The target is a bacterial TIGR00725 family protein.

Target sequence: MNENKRYSVSVIGDSDCLVDSICYRLAYETGMLLADNRYYIVTGGLGGVMEAADKGAHASKYYEFGDTIGYLPGNHTALANQWVDRPIPTSLGHVRNAIVAQSDAIIAVGGAAGTLSEMCFAWIFDRLVVGLTCNGWSKELAGKKIDNRIRFPHIKDDCVFMASNPIEAVNLINQKLPQYLGI

Starting minibinder: NSEEYDEMLEELLSLYRSLSPEKREEVKAKLSLDMSDEEFEEFMRKRFKAFADEGFAESAQTYLDIVKSVA

Folding the sequences together gives this model.
């Protein structure tokens, strides 16, 4: 039986954005497009961008139970948003941000200090990072290197890649992820 | 409101049907899709229904603009 390996993509960003905000719409569509492309969707399992991405994944025609994975800060699953299929309590509080950043790739949607910490962990872990140009750290870092370290001598354009919309963001993941994984 | 999304979808599909097979594949690639033309039309109808249900007019317009860019 031949099966393709499914890769994981974390969606990070503004945990407090309202359902009628631009960040919410972008995160929702990102989650849906990731599910369309058979990625696992990883979040911190709580609200705002995390909830939007998990909900968007459920709206995909190709959604399957188990597609949404949430790493929660506490020791219980009760605070997980309703769209998390696989809630995982970590007991790490904010330190669970490093676990969220260990996916195969990361897409950032706005966000404040928590998001910045996840983008930095993802960079340190040599992950593919895409920043959507909505307000927050995703926009501030889009198109930039987080530090001056050369992560990949053979990837000359390595940076937090800029995407103006979720279609561009997921296309960047599809196009670049094999290079970042060495496959 | 629903009518607005239906009009955008029909414009999108009309443009898509007018494209050469090579340009149809370019549209699908730009939209991160790998499917037949028949599957594409069914997929777009479902996608635009989701946008209509959520009120995501900008998302719907982005799809139409991508097809226009290839046409």
């Amino acid at each position: 039986m031949n099966e393709n390996k499914r890769y994981s993509v974390s969606v990070i960003g503004d945990s407090d954005c309202l359902v009628d905000s631009i960040c919410y719409r972008l995160a929702y569509e990102t989650g849906m497009l990731l599910a369309d492309n058979r990625y696992y969707i990883v979040t911190g399992g709580l609200g705002g961008v995390m909830e939007a991405a998990d909900k968007g994944a459920h709206a995909s025609k190709y959604y399957e139970f188990g597609d949404t994975i949430g790493y929660l800060p506490g020791n219980h699953t009760a605070l997980a948003n309703q769209w998390v299929d696989r809630p995982i309590p970590t007991s790490l509080g904010h330190v669970r941000n490093a676990i969220v950043a260990q996916s195969d790739a990361i897409i950032a949607v706005g966000g404040a200090a928590g998001t910045l910490s996840e983008m930095c962990f993802a960079w340190i872990f040599d992950r593919l990072v895409v920043g959507l140009t909505c307000n927050g750290w995703s926009k501030e870092l889009a198109g930039k290197k987080i530090d001056n370290r050369i992560r990949f001598p053979h990837i000359k354009d390595d940076c937090v890649f800029m995407a103006s919309n979720p279609i561009e963001a997921v296309n960047l993941i599809n196009q670049k992820l094999p290079q970042y994984l060495g496959i | 409101n629903s009518e607005e999304y239906d009009e955008m979808l029909e414009e999108l599909l009309s443009l898509y049907r007018s494209l050469s097979p090579e340009k149809r594949e370019e549209v699908k690639a730009k939209l991160s899709l790998d499917m037949s033309d028949e599957e594409f039309e069914e997929f777009m109808r479902k996608r635009f229904k989701a946008f209509a249900d959520e009120g995501f007019a900008e998302s719907a317009q982005t799809y139409l603009d991508i097809v226009k860019s290839v046409a």

All structures and binding changes described here are computer predictions, not laboratory measurements.

The first mutant combined two substitutions in the binder, F56→L and I66→S. F56, in the loop between helices 3 and 4, lay against the target's R25 and Y28, while I66 in helix 4 touched the target's I167. The predicted effect was strongly negative, and the model could not place the mutant reliably. Both substitutions removed nonpolar surface from the interface, so either could have been responsible. The starting design remained the parent.

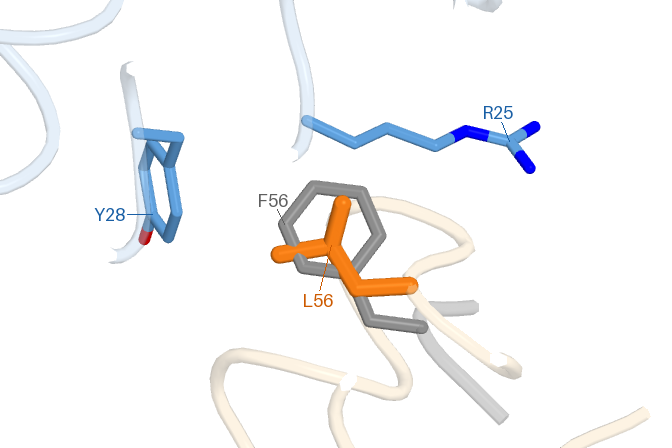
F56→L beside the target's R25 and Y28, with the old side chain in gray, the new one in orange and target residues in blue. Dashes in these pictures mark polar contacts in a single prediction; the discussion ignores those that don't recur across predictions.

The next mutant paired R47→L with F56→Y. R47, in helix 3, rested on the target's M32 and formed a salt bridge with its D36, and F56 covered the target's R25 and Y28. This was a much poorer predicted binder, with no dependable binding mode. Leucine cannot form the salt bridge, whereas tyrosine keeps the aromatic ring, so I would suspect position 47, although neither substitution was tested alone.

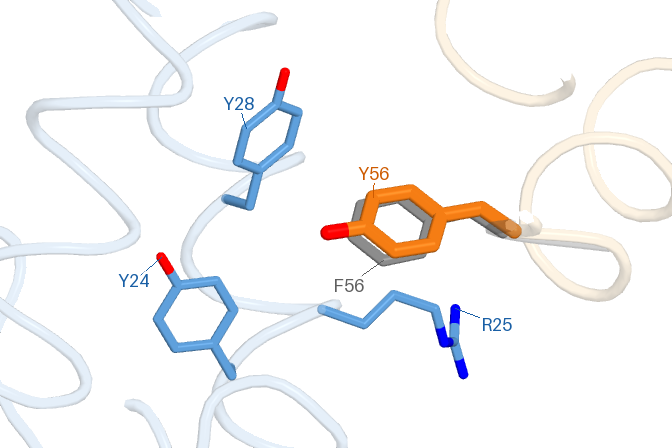
F56→Y, overlaid on the earlier design's pose, near the target's Y24, R25 and Y28.

K46→F changed a helix 3 lysine that only grazed the target's K61. By the model, the mutant was more likely to bind. The new ring packed against K61, while the binder's F51 lost its contact with the target's E29. A lysine has a long hydrocarbon stem that a ring can lie against, and the substitution also removed a positive charge from beside another, so both effects may have helped. This mutant became the parent.

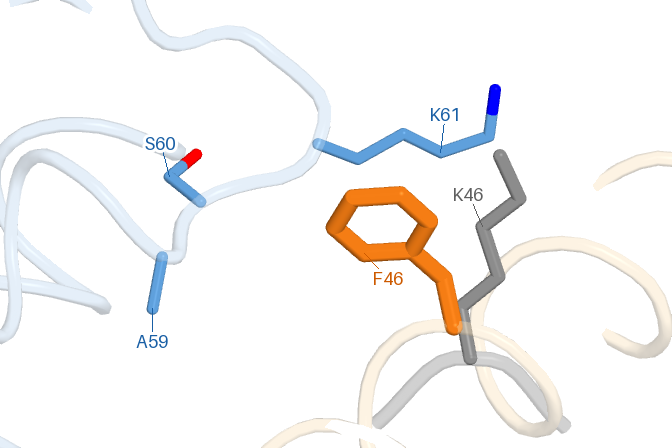
K46→F with the target's A59, S60 and K61.

In helix 4, S59→H replaced a serine that hydrogen bonded to the target's R25 and E29. The predicted effect was large and negative. Histidine still bonded to E29, reached the backbone of R25 and packed against both. Elsewhere in the binder, Y63 gained a hydrogen bond to the target's E29, and E58 stopped packing on the target's R25. These contacts do not readily explain the loss, though the site may simply have been too tight for a ring.

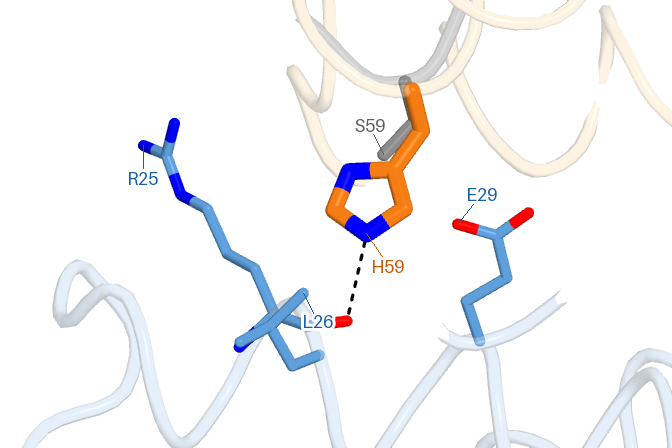
S59→H with the target's R25, L26 and E29.

F43→M and R47→N were made together in helix 3. In the parent, F43 sat against the target's D36, K61 and Y62, and R47 contacted the target's M32 and D36. The model rated the mutant far less likely to bind and found no convincing pose. Asparagine is short and uncharged, and methionine lacks a flat ring, so the pair probably weakened the whole patch around D36.

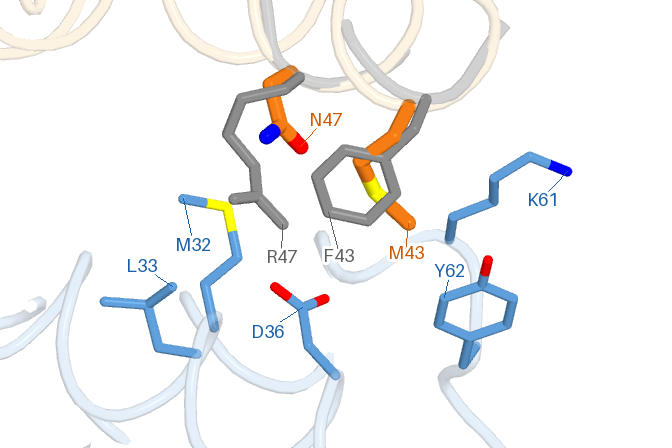
F43→M and R47→N, overlaid on the earlier design's pose, with the target's M32, L33, D36, K61 and Y62.

F43→Y, on its own, added a hydroxyl to the ring lying against the target's D36, K61 and Y62. The result was a far poorer predicted binder whose position on the target was uncertain. A hydroxyl both lengthens the side chain and makes its tip polar, which may have spoiled a close fit.

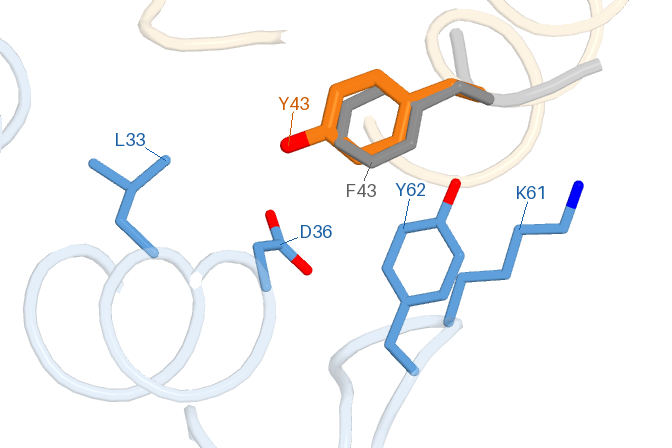
F43→Y among the target's L33, D36, K61 and Y62.

S59→Y put a tyrosine in place of the serine that bonded to the target's R25 and E29. Predicted binding fell sharply, and no reliable complex emerged. Together with the histidine result, this suggested that position 59 had room for a small hydrogen-bonding group but little more.

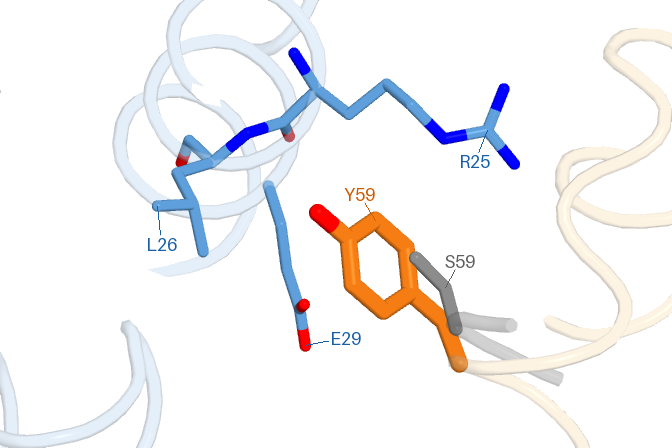
S59→Y next to the target's R25, L26 and E29.

Another mutant carried F43→W and E54→D. F43 contacted the target's D36, K61 and Y62, while E54, farther along helix 3, packed on the target's Y28 and formed a salt bridge with its K55. The predicted effect was strongly negative, and the model did not settle on a pose. Aspartate keeps the charge, whereas tryptophan enlarges a ring that had already proved sensitive. That made position 43 the likelier cause, without proving it.

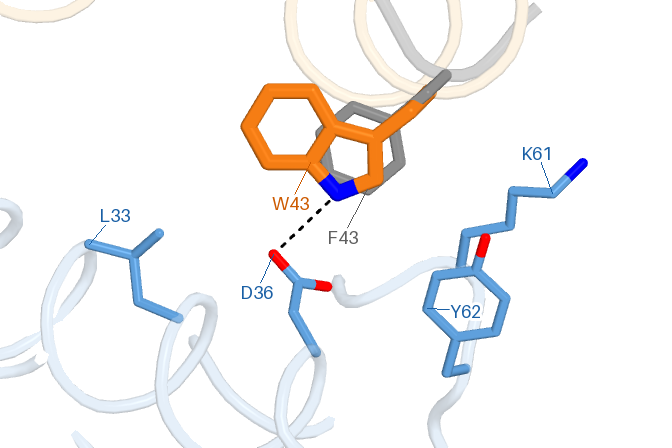
F43→W with the target's L33, D36, K61 and Y62.

F51→S changed the helix 3 phenylalanine that lay on the target's M32. This mutant was much less likely to bind, by the model, and could not be docked with confidence. Methionine sulfur and aromatic rings pack well together, and serine probably left that nonpolar patch uncovered.

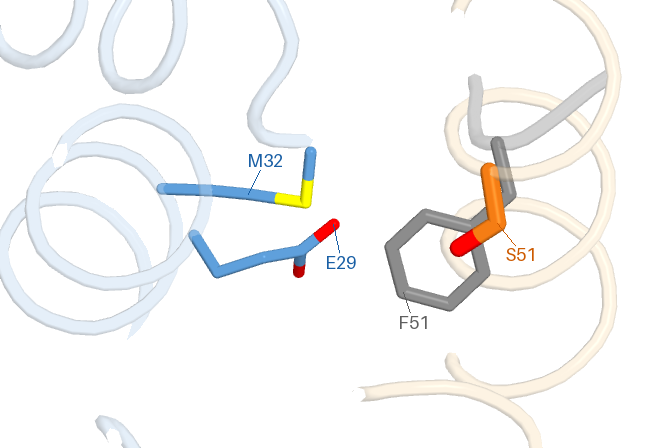
F51→S near the target's E29 and M32.

F51→R exchanged the same ring over the target's M32 for a long, positively charged side chain. It gave a much poorer predicted binder, again without a trustworthy pose. The target's acidic E29 was nearby, but any attraction to it apparently could not make up for the lost aromatic packing.

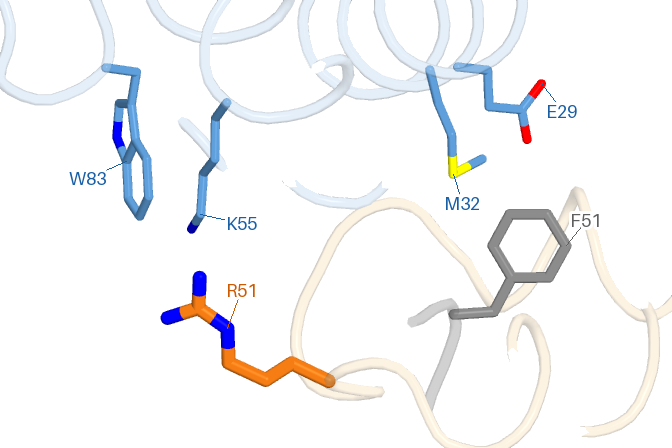
F51→R, overlaid on the earlier design's pose, with the target's E29, M32, K55 and W83.

F43→Y and F51→Y together added hydroxyls to the ring against the target's D36, K61 and Y62 and the ring on its M32. The model predicted a large negative effect, although it did produce a pose. Y43 hydrogen bonded to D36 and packed on D36 and Y62, but no longer on K61, while Y51 touched the target's E29 and M32. An extra hydrogen bond was therefore no guarantee of a better design. Since F43→Y had been so costly alone, the effect of Y51 could not be judged.

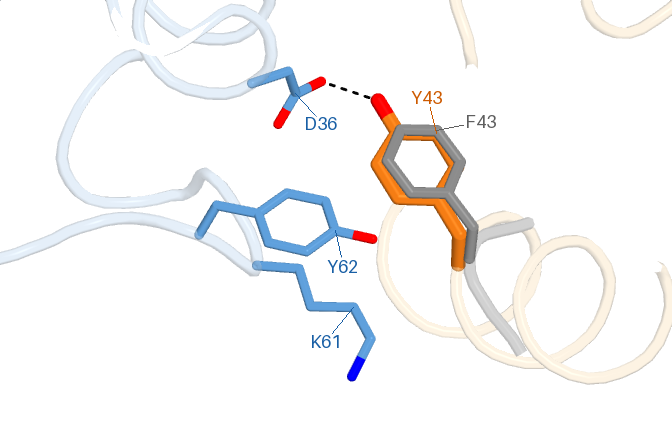
F43→Y with the target's D36, K61 and Y62.

The following mutant combined F43→H, at the contact with the target's D36, K61 and Y62, and S59→R, at the hydrogen bonds to its R25 and E29. It was far less likely to bind, according to the model, and its placement was unreliable. Histidine is smaller and more polar than phenylalanine, and arginine brought bulk and positive charge close to the target's R25. Either could have done the damage.

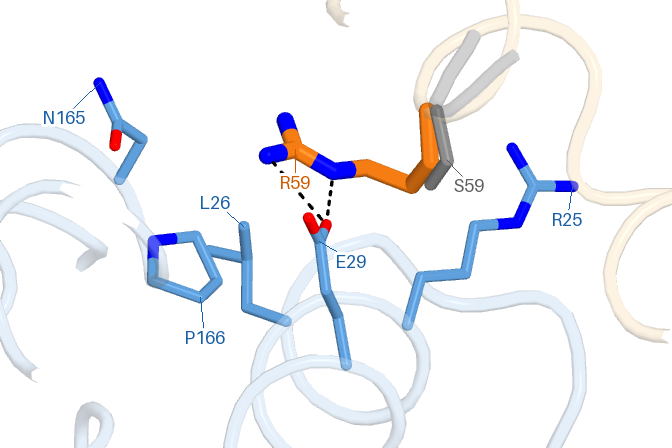
S59→R with the target's R25, L26, E29, N165 and P166.

F43→V replaced the ring against the target's D36, K61 and Y62 with a small branched side chain. This was a poorer predicted binder, though the drop was less severe than with tyrosine. Valine reached only Y62, and the binder's F51 regained its contact with the target's E29. A small nonpolar residue seemed to underfill the site, which may have been easier to tolerate than added bulk or polarity.

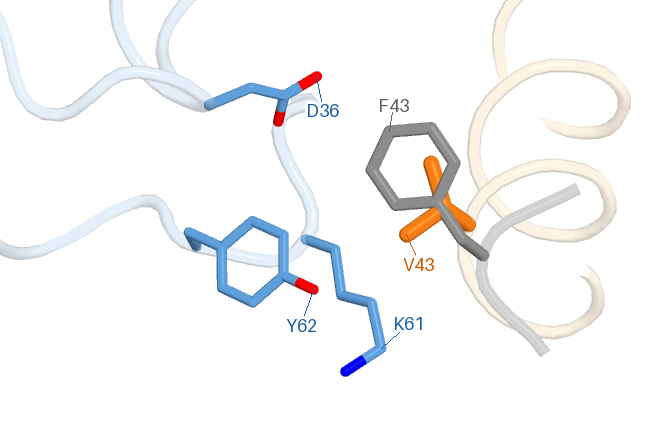
F43→V beside the target's D36, K61 and Y62.

F43→W was then paired with E58→R. F43 lay against the target's D36, K61 and Y62, and E58, in helix 4, packed on the target's R25 and formed a salt bridge with it. The predicted effect was heavily negative, with no credible pose. Reversing the charge presumably turned attraction to R25 into repulsion. However, both mutants containing W43 had now fared badly, so the loss could not be pinned on position 58.

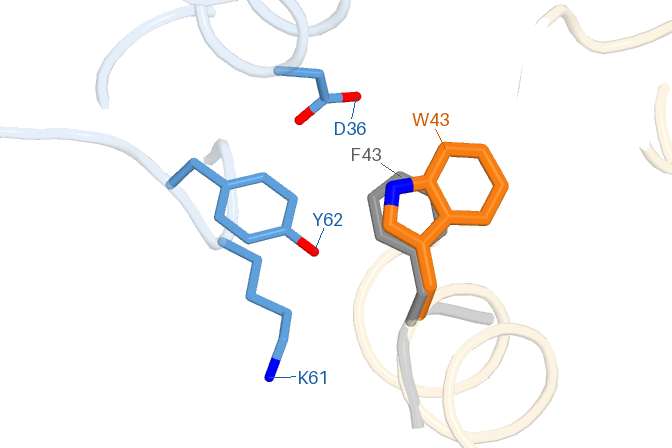
F43→W near the target's D36, K61 and Y62.

F46→M and F56→Y altered the ring on the target's K61 and the loop ring on its R25 and Y28. Predicted binding was essentially unchanged. M46 still packed on K61, Y56 kept the contacts with R25 and Y28, and the binder's F51 picked up the target's E29. Barring effects that cancelled, position 46 seemed to need nonpolar bulk more than a ring, and position 56 could accept a hydroxyl. That added to the suspicion that R47→L had caused the earlier loss alongside F56→Y. The K46→F design stayed as the parent.

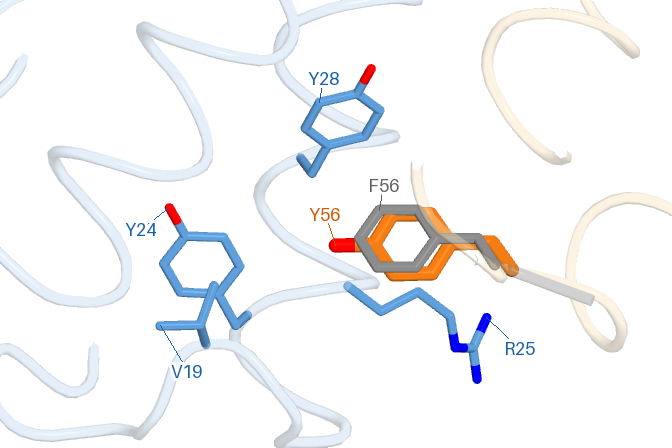
F56→Y with the target's V19, Y24, R25 and Y28.

S32→N and E54→D came next. S32, in a binder loop, made only glancing contact with the target's N37, I167 and N171, while E54 packed on the target's Y28 and paired with its K55. This mutant was a better predicted binder. N32 remained peripheral, brushing the target's N37, N171 and N174. D54 kept the salt bridge and the Y28 packing, and it also hydrogen bonded to Y28 and packed on K55.

Other contacts shifted as well. The binder's F51, F56 and S59 gained packing on the target's Y28, Y24 and E29, respectively, while S59 lost its bond to the target's R25 and the binder's Y63 left the target's I167. The shorter acid may have let helix 3 settle closer around Y28, but neither substitution was isolated, and E54→D had also been present in a much poorer mutant with F43→W. Both substitutions were carried forward into the new parent.

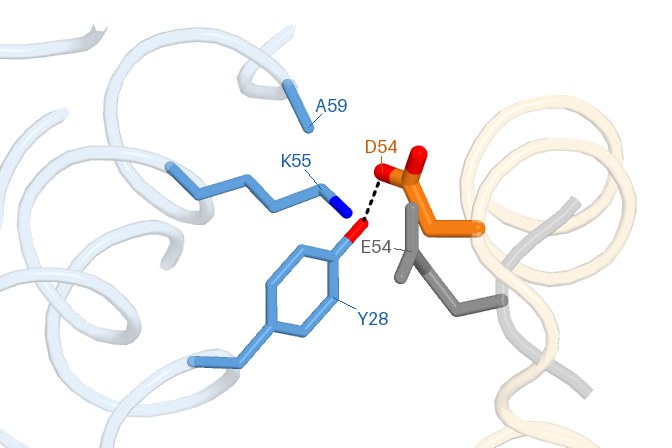
E54→D with the target's Y28, K55 and A59.

F46→N replaced a ring that now packed on the target's S60 and K61. The model found this mutant much less likely to bind and gave it no firm pose. A short, polar amide probably could not cover the lysine's stem as phenylalanine and methionine had.

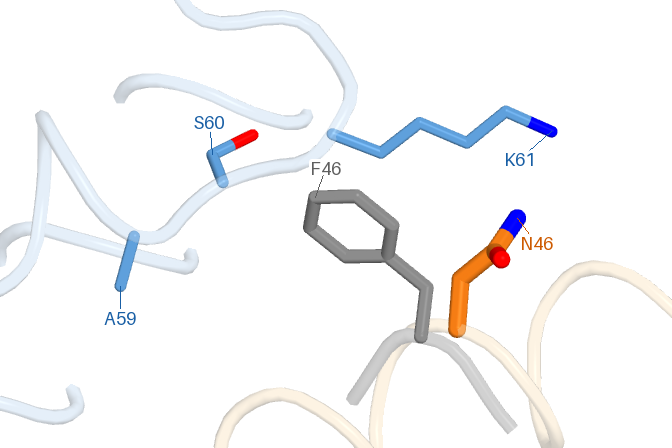
F46→N beside the target's A59, S60 and K61.

F51→W enlarged the ring that sat against the target's Y28 and M32 in this parent. The predicted effect was strongly negative, and the binding mode was left unresolved. Given the serine and arginine results, the site appeared to need a nonpolar ring of about phenylalanine's size.

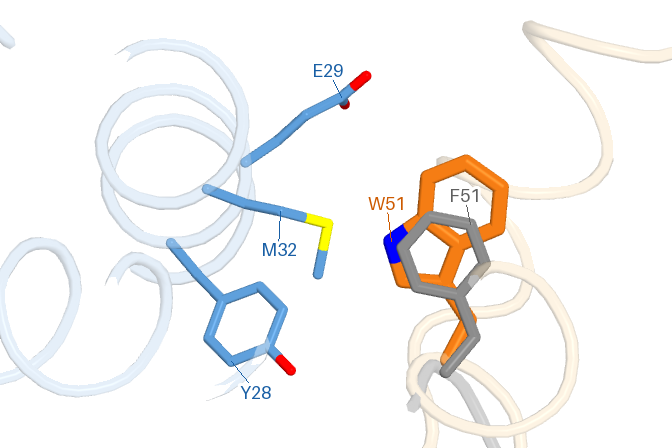
F51→W with the target's Y28, E29 and M32.

The best design overall carried S32→N, K46→F and E54→D. It was a far better predicted binder than the starting design, and its interface was modelled with confidence.

Final sequence: NSEEYDEMLEELLSLYRSLSPEKREEVKAKLNLDMSDEEFEEFMRFRFKAFADDGFAESAQTYLDIVKSVA

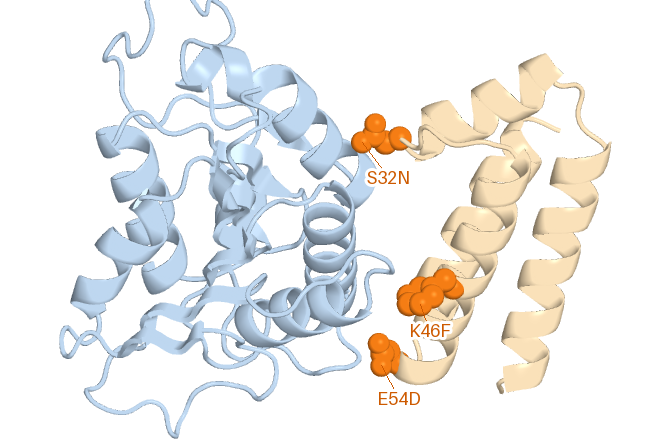
The final complex, with the target in pale blue, the binder in pale orange and the side chains that differ from the start as orange spheres.

For this target, the predictions favored a binder whose helix 3, following loop and early helix 4 covered the helical face from the target's Y24 to D36 and the loop at its S60 to Y62. Phenylalanine was preferred at binder position 43, against the target's D36 and Y62, and at 51, against its Y28 and M32. Position 46 wanted a sizeable nonpolar side chain, phenylalanine or methionine, on the target's K61, and position 56 suited phenylalanine or tyrosine over its R25 and Y28.

Among the polar positions, the best design had aspartate at 54 for the target's Y28 and K55, and a small serine at 59 for its E29. Arginine at 47, paired with the target's D36, and glutamate at 58, beside its R25, also looked worth keeping, although they were only changed together with other residues. The predictions argued against enlarging, shrinking or adding polarity to the rings at 43 and 51, placing a short polar residue at 46, or crowding position 59.